Q: What is the target, and where does the binder sit?

A: It is Immunity protein 22 from Planctomycetia, possibly just one domain. A nanobody is modelled against a patch of helices, loops and a strand, rich in acidic residues.

Q: The target sequence is: MREEGWVSLWLGTAPDADALNEYIGLSYDDNGELIASSFMLDFSLLYWDEDFREADHLETACQSVAEVLSGFSYDSRLIEQYQQQLGRTLPAEVNAVVLLYNYRHQPTAVPQTSGDVRLEFVGTAELY

The starting nanobody is: QVQLVESGGALVQPGGSLRLSCAASGFTGGIKGVRWYRQAPGKEREWVAGIGYYLGSTSYEDSVEGRFTISRDDARNTVYLQMNSLKPEDTAVYYCAARAPYGGDVSKYYWGQGTQVTVSS

The predicted pose of the binder on its target:
């Protein structure tokens, strides 16, 4: 749900940046209508291309929360908030990061992802 | 086409200071952030510091926080790592990596060649 000042974070793995982009990317048909991404379908998301979002594919997987979140737009606040929630070290290595800004995700069920991209919703944070 | 060039690595005594530079060129889609990494002989590459380009927020690995400062100069398209109170454990090749759009909504990191820092007693 859109909620100003909030952020939602997904972490996981993808084989490469192209796979991650295909999983999360927004596209439009010949009539200009949005074609929902697999990410939107798997997590029952409603967001648009004008919504602020960021995503990375890391060449080398890591487990450090500070490393994973370094370099994003609100990185010092993100690191502060998610270290409190997750600790300094993730339970498994990740190489894919997706942030939706001004969006407070409300998970209803554990989604089942198919294919090579595997993301988990790890929580929300209030940035301001 | 895209290029990152590190400079400023040198031999210094413990307690000394160095300033590393990372000059970027060819990033037509813009840079979203820069990280510094280092790799000591026989060890894995480790993250040191990062800066986000949206708000200029900075972050640091625990062992360098308070001693190292990352900053940027937009006019020169350059990121710096100011390293103070250097220790022998800081000896490594230092790399910058720029986070930039790859395709669609996804970014990835592009790497420089590295610059050698040696802290020798």
């Amino acid at each position: 749900m859109r909620e100003e000042g909030w952020v939602s974070l997904w972490l996981g793995t993808a084989p490469d940046a192209d796979a991650l982009n295909e999983y999360i990317g927004l596209s439009y048909d010949d009539n200009g209508e949005l074609i929902a991404s697999s990410f939107m379908l798997d997590f029952s998301l409603l967001y648009w291309d004008e919504d602020f979002r960021e995503a990375d594919h890391l060449e080398t997987a890591c487990q450090s929360v500070a490393e994973v979140l370094s370099g994003f737009s609100y990185d010092s606040r993100l690191i502060e908030q998610y270290q409190q929630q997750l600790g300094r070290t993730l339970p498994a290595e990740v190489n894919a990061v997706v942030l939706l800004y001004n969006y407070r995700h409300q998970p209803t069920a554990v989604p089942q992802t198919s294919g090579d991209v595997r993301l988990e919703f790890v929580g929300t944070a209030e940035l301001y | 086409q895209v290029q990152l060039v590190e400079s400023g690595g040198a031999l210094v005594q413990p307690g000394g200071s160095l300033r590393l530079s990372c000059a970027a060129s060819g990033f037509t889609g813009g840079i979203k952030g820069v990280r510094w990494y280092r790799q000591a002989p026989g060890k894995e590459r480790e993250w040191v510091a990062g800066i986000g380009y949206y708000l200029g927020s900075t972050s640091y690995e625990d062992s360098v926080e308070g001693r190292f400062t990352i900053s940027r100069d937009d006019a020169r398209n350059t990121v710096y790592l100011q390293m103070n109170s250097l220790k022998p454990e800081d000896t490594a090749v230092y790399y910058c990596a720029a986070r930039a759009p790859y395709g669609g909504d996804v970014s990835k990191y592009y790497w420089g060649q590295g610059t050698q820092v040696t802290v020798s007693s």

Numbering runs sequentially along each chain, without an antibody scheme. How are substitutions judged?

A: Structures and outcomes alike are computed, so every verdict rests on prediction rather than experiment. Each round modifies the template, the best design so far, and is compared with it.

Q: We begin with asparagine in place of CDR1's Arg35 and threonine in place of CDR2's Gly52. Arg35 hydrogen-bonds to the target backbone at Glu67, Val68 and Ser70, while Gly52 grazes target Gly71, Phe72 and Asp75. Would this variant lose grip?

A: Yes, its predicted grip loosens greatly, and no reliable binding arrangement emerges. Losing arginine's reach may be responsible, but the two effects cannot be separated.

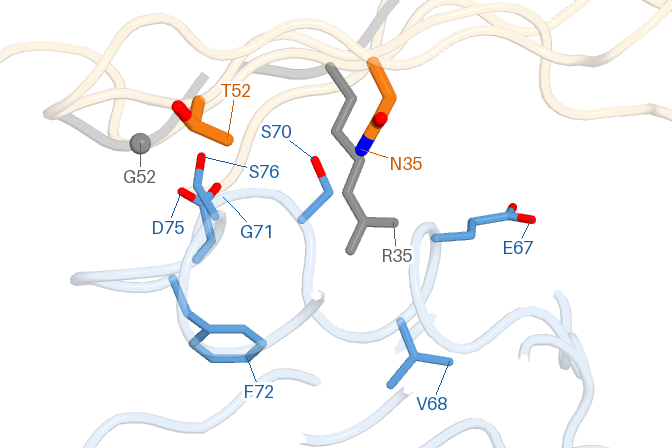
Asparagine in place of Arg35 and threonine in place of Gly52 near target Glu67, Ser70 and Asp75, with old side chains gray, new ones orange and target residues blue. Only one of the repeated predictions is pictured each time, with dashes for its possible hydrogen bonds; the text counts only contacts that most of the models share.

Q: In CDR2, Leu55 rests against target Tyr74, and Ser57 brushes target Ser73, Asp75 and Ser76. Do isoleucine in place of Leu55 and phenylalanine in place of Ser57 make the binder less effective?

A: Yes, it is predicted to be far less effective. Its placement is too uncertain to read contacts, though altered branching or the added ring could spoil the fit.

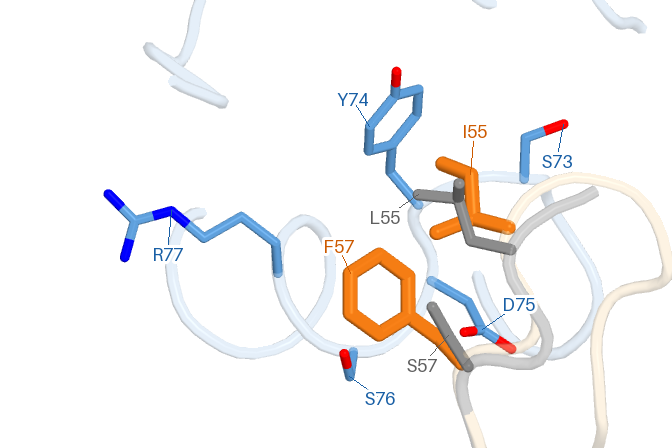
Isoleucine in place of Leu55 and phenylalanine in place of Ser57, overlaid on the template's pose near target Tyr74 and Asp75.

Q: Gly50 in CDR2 just reaches target Ser70. Would passing over tyrosine in place of Gly50 mean missing a better binder?

A: No, predicted binding declines sharply, with no dependable model of the complex. Glycine has no side chain, and there may be no room for a ring.

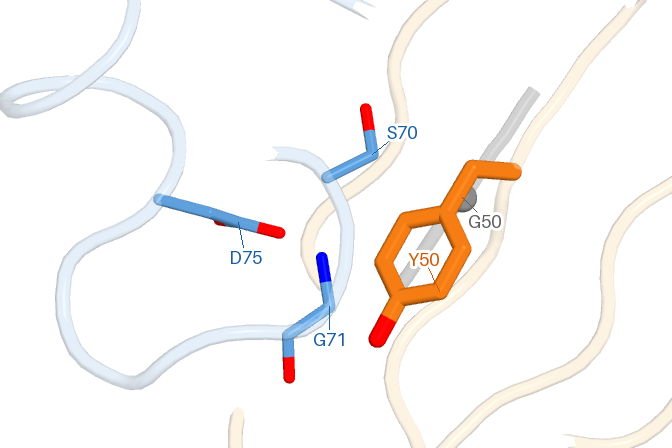
Tyrosine in place of Gly50, near target Ser70, Gly71 and Asp75.

Q: Take arginine in place of Ser57, which skims target Ser73, Asp75 and Ser76. Does that variant bind more tightly than the template?

A: No, much less tightly in the prediction, and its position is unresolved. A positive charge might seem suited to target Asp75, but bulk probably outweighs any attraction.

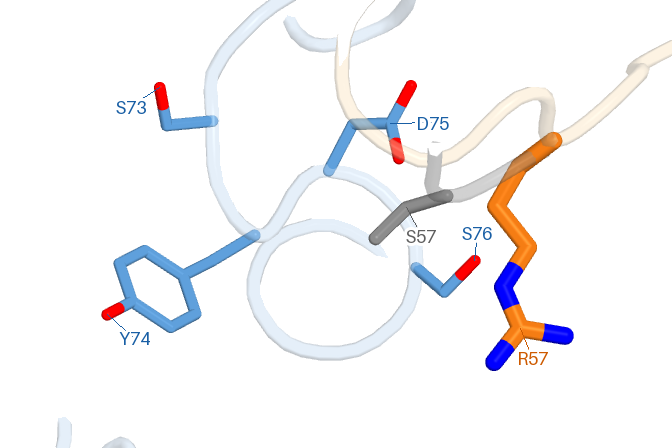
Arginine in place of Ser57, beside target Ser73 through Ser76.

Q: Suppose the template acquires tyrosine in place of Ser57, at that same light contact. Which way would binding move?

A: Downward, the prediction says, though less steeply than with arginine. Again there is no trustworthy arrangement, consistent with this position preferring something small.

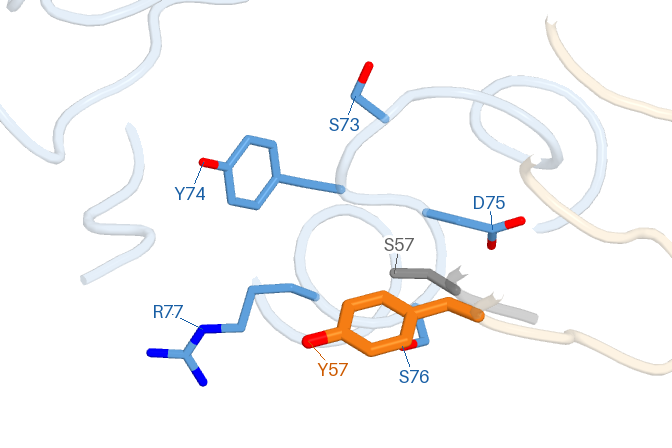
Tyrosine in place of Ser57, beside target Ser73 through Arg77.

Q: With glutamine in place of Gly50, the residue grazing target Ser70, would the binder lose grip?

A: Yes, its modelled grip loosens greatly, leaving no clear placement. A flexible polar chain fares as poorly as tyrosine, suggesting a problem of space.

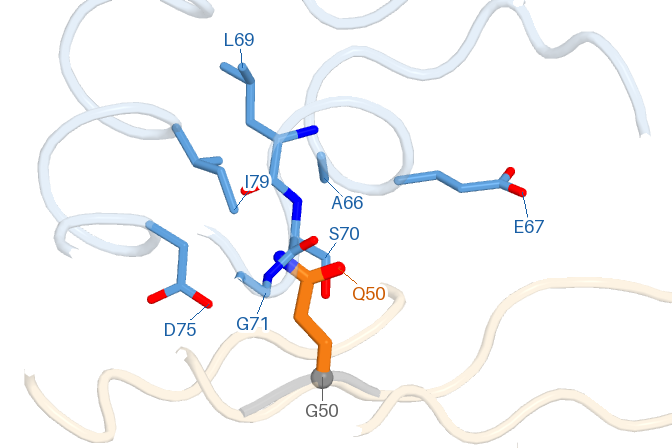
Glutamine in place of Gly50, overlaid on the template's pose near target Ser70, Gly71 and Asp75.

Q: Asp105 in CDR3 forms a salt bridge with target Arg53, and its backbone hydrogen-bonds to target Asn21. Does tyrosine in place of Asp105 make binding less effective?

A: No, it is predicted to be more effective, and this becomes the template. Tyr105 keeps the backbone bond, lies against target Ile24 and Arg53, and hydrogen-bonds to target Glu50. Binder Lys108 also meets target Ala17. The ring's broader contact probably repays the lost salt bridge, and shedding negative charge may suit this acidic target.

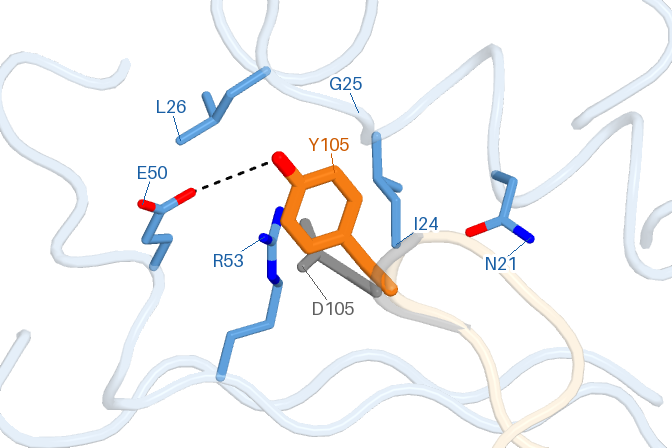
Tyrosine in place of Asp105, among target Asn21, Ile24, Glu50 and Arg53.

Q: Also in CDR3, Gly103's backbone bonds to target Asn21, and Val106 nestles against target Ala17, Leu20, Asn21 and Asp56. Would skipping tyrosine in place of Gly103 with threonine in place of Val106 mean missing a better binder?

A: No, expected binding falls steeply, and the complex cannot be placed reliably. Tyrosine might distort the loop, or threonine's hydroxyl might suit a partly nonpolar patch poorly. Neither is isolated here.

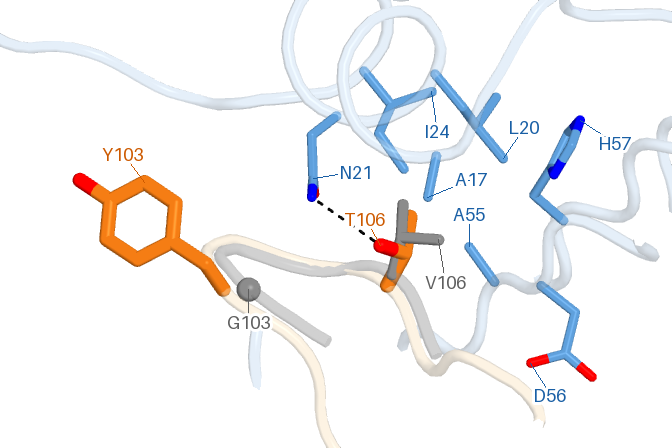
Tyrosine in place of Gly103 and threonine in place of Val106, near target Ala17, Leu20 and Asn21.

Q: In CDR2, Gly52 lightly contacts target Gly71, Phe72 and Asp75, and Leu55 leans on target Tyr74. With asparagine in place of Gly52 and glutamate in place of Leu55, is binding tighter than the template's?

A: Yes, much tighter by prediction, and both join Tyr105 in the template. Asn52 fits against target Gly71 and hydrogen-bonds to target Asp75 and the Phe72 backbone. Glu55 bonds to target Ser73 and the Tyr74 backbone, while binder Tyr54 gains contacts with target Glu54 and Phe72. This polar network plausibly outweighs repulsion between Glu55 and target Asp75, though neither substitution can take sole credit.

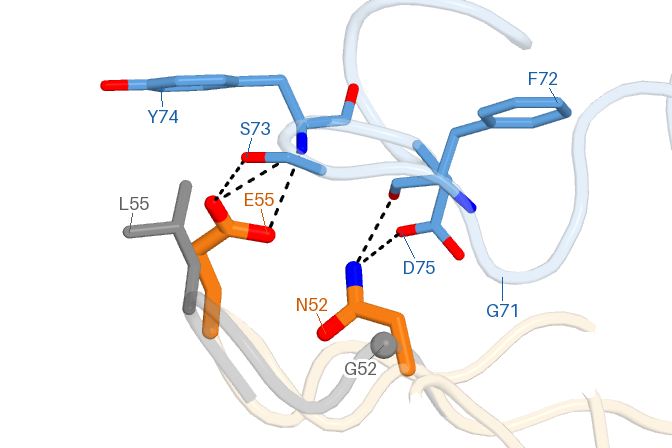
Asparagine in place of Gly52 and glutamate in place of Leu55, along target Gly71 through Asp75.

Q: If this template acquires lysine in place of Gly50, which still only brushes target Ser70, where would binding move?

A: Far downward, according to the model. Lys50 forms a salt bridge with target Asp75, but the binder's framework Trp47 loses its packing against target Ala66 and Ser70. Making room for lysine apparently costs more than the charge pair returns.

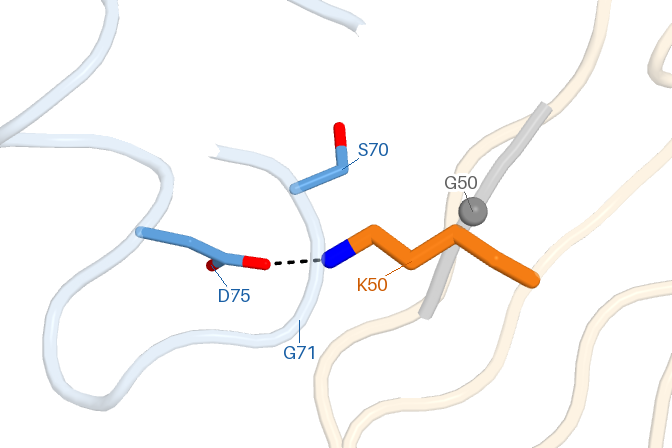
Lysine in place of Gly50, near target Ser70, Gly71 and Asp75.

Q: Ser107 in CDR3 pairs backbone to backbone with target Ala55 and His57. Would threonine in place of Ser107 loosen the grip?

A: Yes, the computed grip loosens greatly. The pairing survives, and Thr107 adds hydrogen bonds to target Ala55 and Asp56. However, binder Tyr54 loses contacts with target Glu54 and Phe72, and binder Glu55 loses its bond to target Ser73. The extra methyl may shift the binder, but the local contacts do not explain so large a drop.

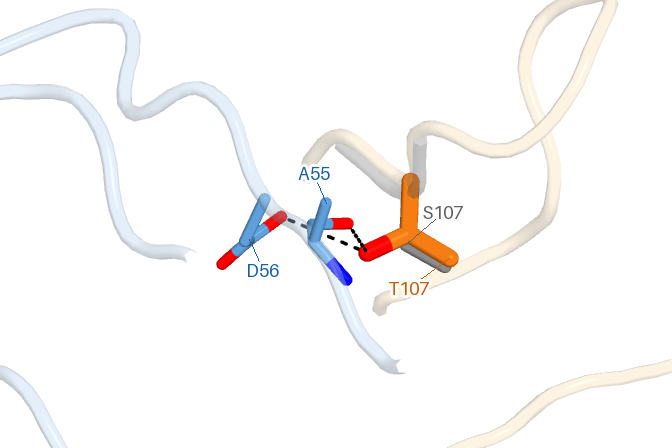
Threonine in place of Ser107, beside target Ala55 and Asp56.

Q: Arg99 in CDR3 forms salt bridges with target Glu54 and Asp56 and contacts target Gly71 and Phe72, while Gly50 skims target Ser70. Do tyrosine in place of Arg99 and asparagine in place of Gly50 make the binder less effective?

A: Yes, less effective in the prediction. Tyr99 retains only packing against target Gly71. Asn50 meets target Ser70, while binder Trp47 loses its packing there. Lost salt bridges and crowding could both contribute.

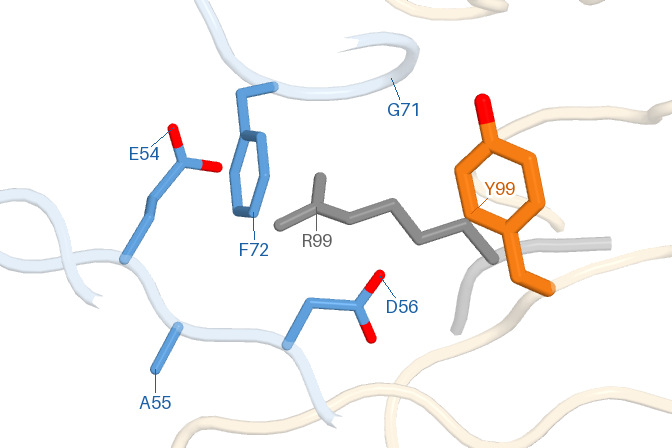
Tyrosine in place of Arg99, near target Glu54, Asp56, Gly71 and Phe72.

Q: In CDR2, Asn52 hydrogen-bonds to target Phe72 and Asp75, and Glu55 to target Ser73 and Tyr74. Would omitting proline in place of Asn52 with arginine in place of Glu55 mean missing a better binder?

A: No, predicted binding declines sharply. Pro52 still touches target Gly71 and Asp75 but makes neither hydrogen bond. Arg55 engages target Tyr74, while binder Tyr54 loses several contacts. Disrupting the polar network probably outweighs relieving the charge repulsion, though either substitution could be responsible.

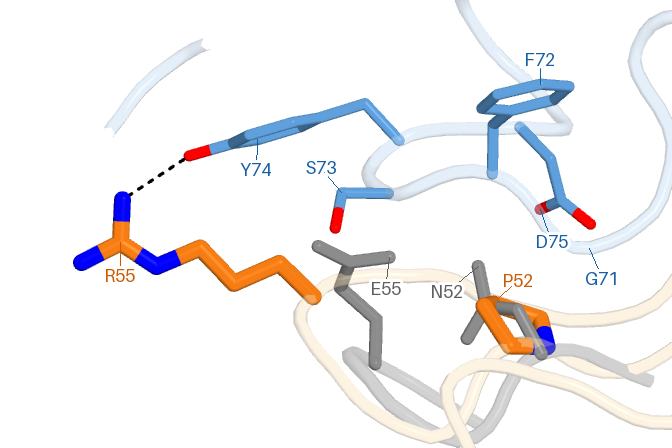
Proline in place of Asn52 and arginine in place of Glu55, along target Gly71 through Asp75.

Q: Tyr109 in CDR3 lies against target Leu58 and bonds to the backbone of target Ser70. Does tryptophan in place of Tyr109 give tighter binding than the template?

A: No, modelled binding is much weaker. Trp109 keeps the Leu58 contact but bonds to target Asp56 instead of Ser70. Contacts also change at binder Arg35, Trp47 and Tyr54, suggesting that the larger ring nudges the whole interface.

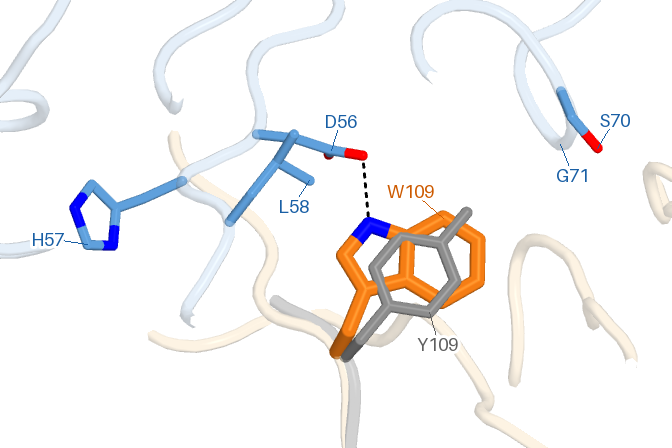
Tryptophan in place of Tyr109, near target Asp56, Leu58 and Ser70.

Q: Gly103 in CDR3 now only grazes target Asn21. With serine in place of Gly103, which way would binding move?

A: Probably nowhere: predicted binding stays about level, and the template is unchanged. Ser103 merely brushes target Asp18 and Asn21, apparently adding little.

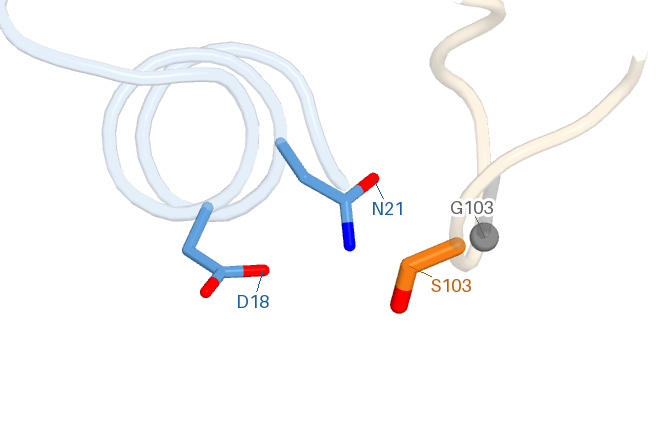
Serine in place of Gly103, near target Asp18 and Asn21.

Q: Which design comes out best overall?

A: The one carrying Asn52, Glu55 and Tyr105, which is predicted to bind far better than the start and has a confidently modelled interface.

Its sequence is: QVQLVESGGALVQPGGSLRLSCAASGFTGGIKGVRWYRQAPGKEREWVAGINYYEGSTSYEDSVEGRFTISRDDARNTVYLQMNSLKPEDTAVYYCAARAPYGGYVSKYYWGQGTQVTVSS

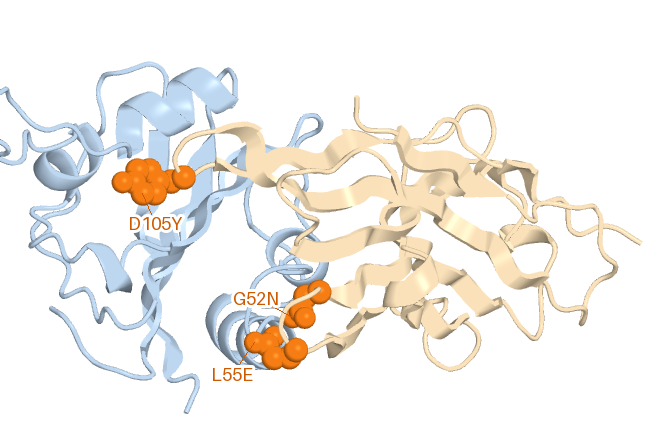
The final complex, with the target pale blue, the binder pale orange and the substituted side chains Asn52, Glu55 and Tyr105 as orange spheres.

Q: What does this target want from a binder?

A: The predictions favor hydrogen-bonding side chains at binder positions 52 and 55, together reading the target loop from Gly71 to Asp75, and tyrosine at 105 against target Ile24. They also favor retaining the binder's existing anchors: Arg35 reaching the target backbone, Arg99 pairing with the acidic strand, Trp47 and Val106 providing nonpolar packing, Ser107 pairing backbones, and Tyr109 covering target Leu58.

They disfavor any of the tried side chains at binder Gly50, bulky ones at Ser57, and even conservative enlargements at 107 and 109. A new salt bridge or hydrogen bond seems worth little here if it unsettles contacts elsewhere.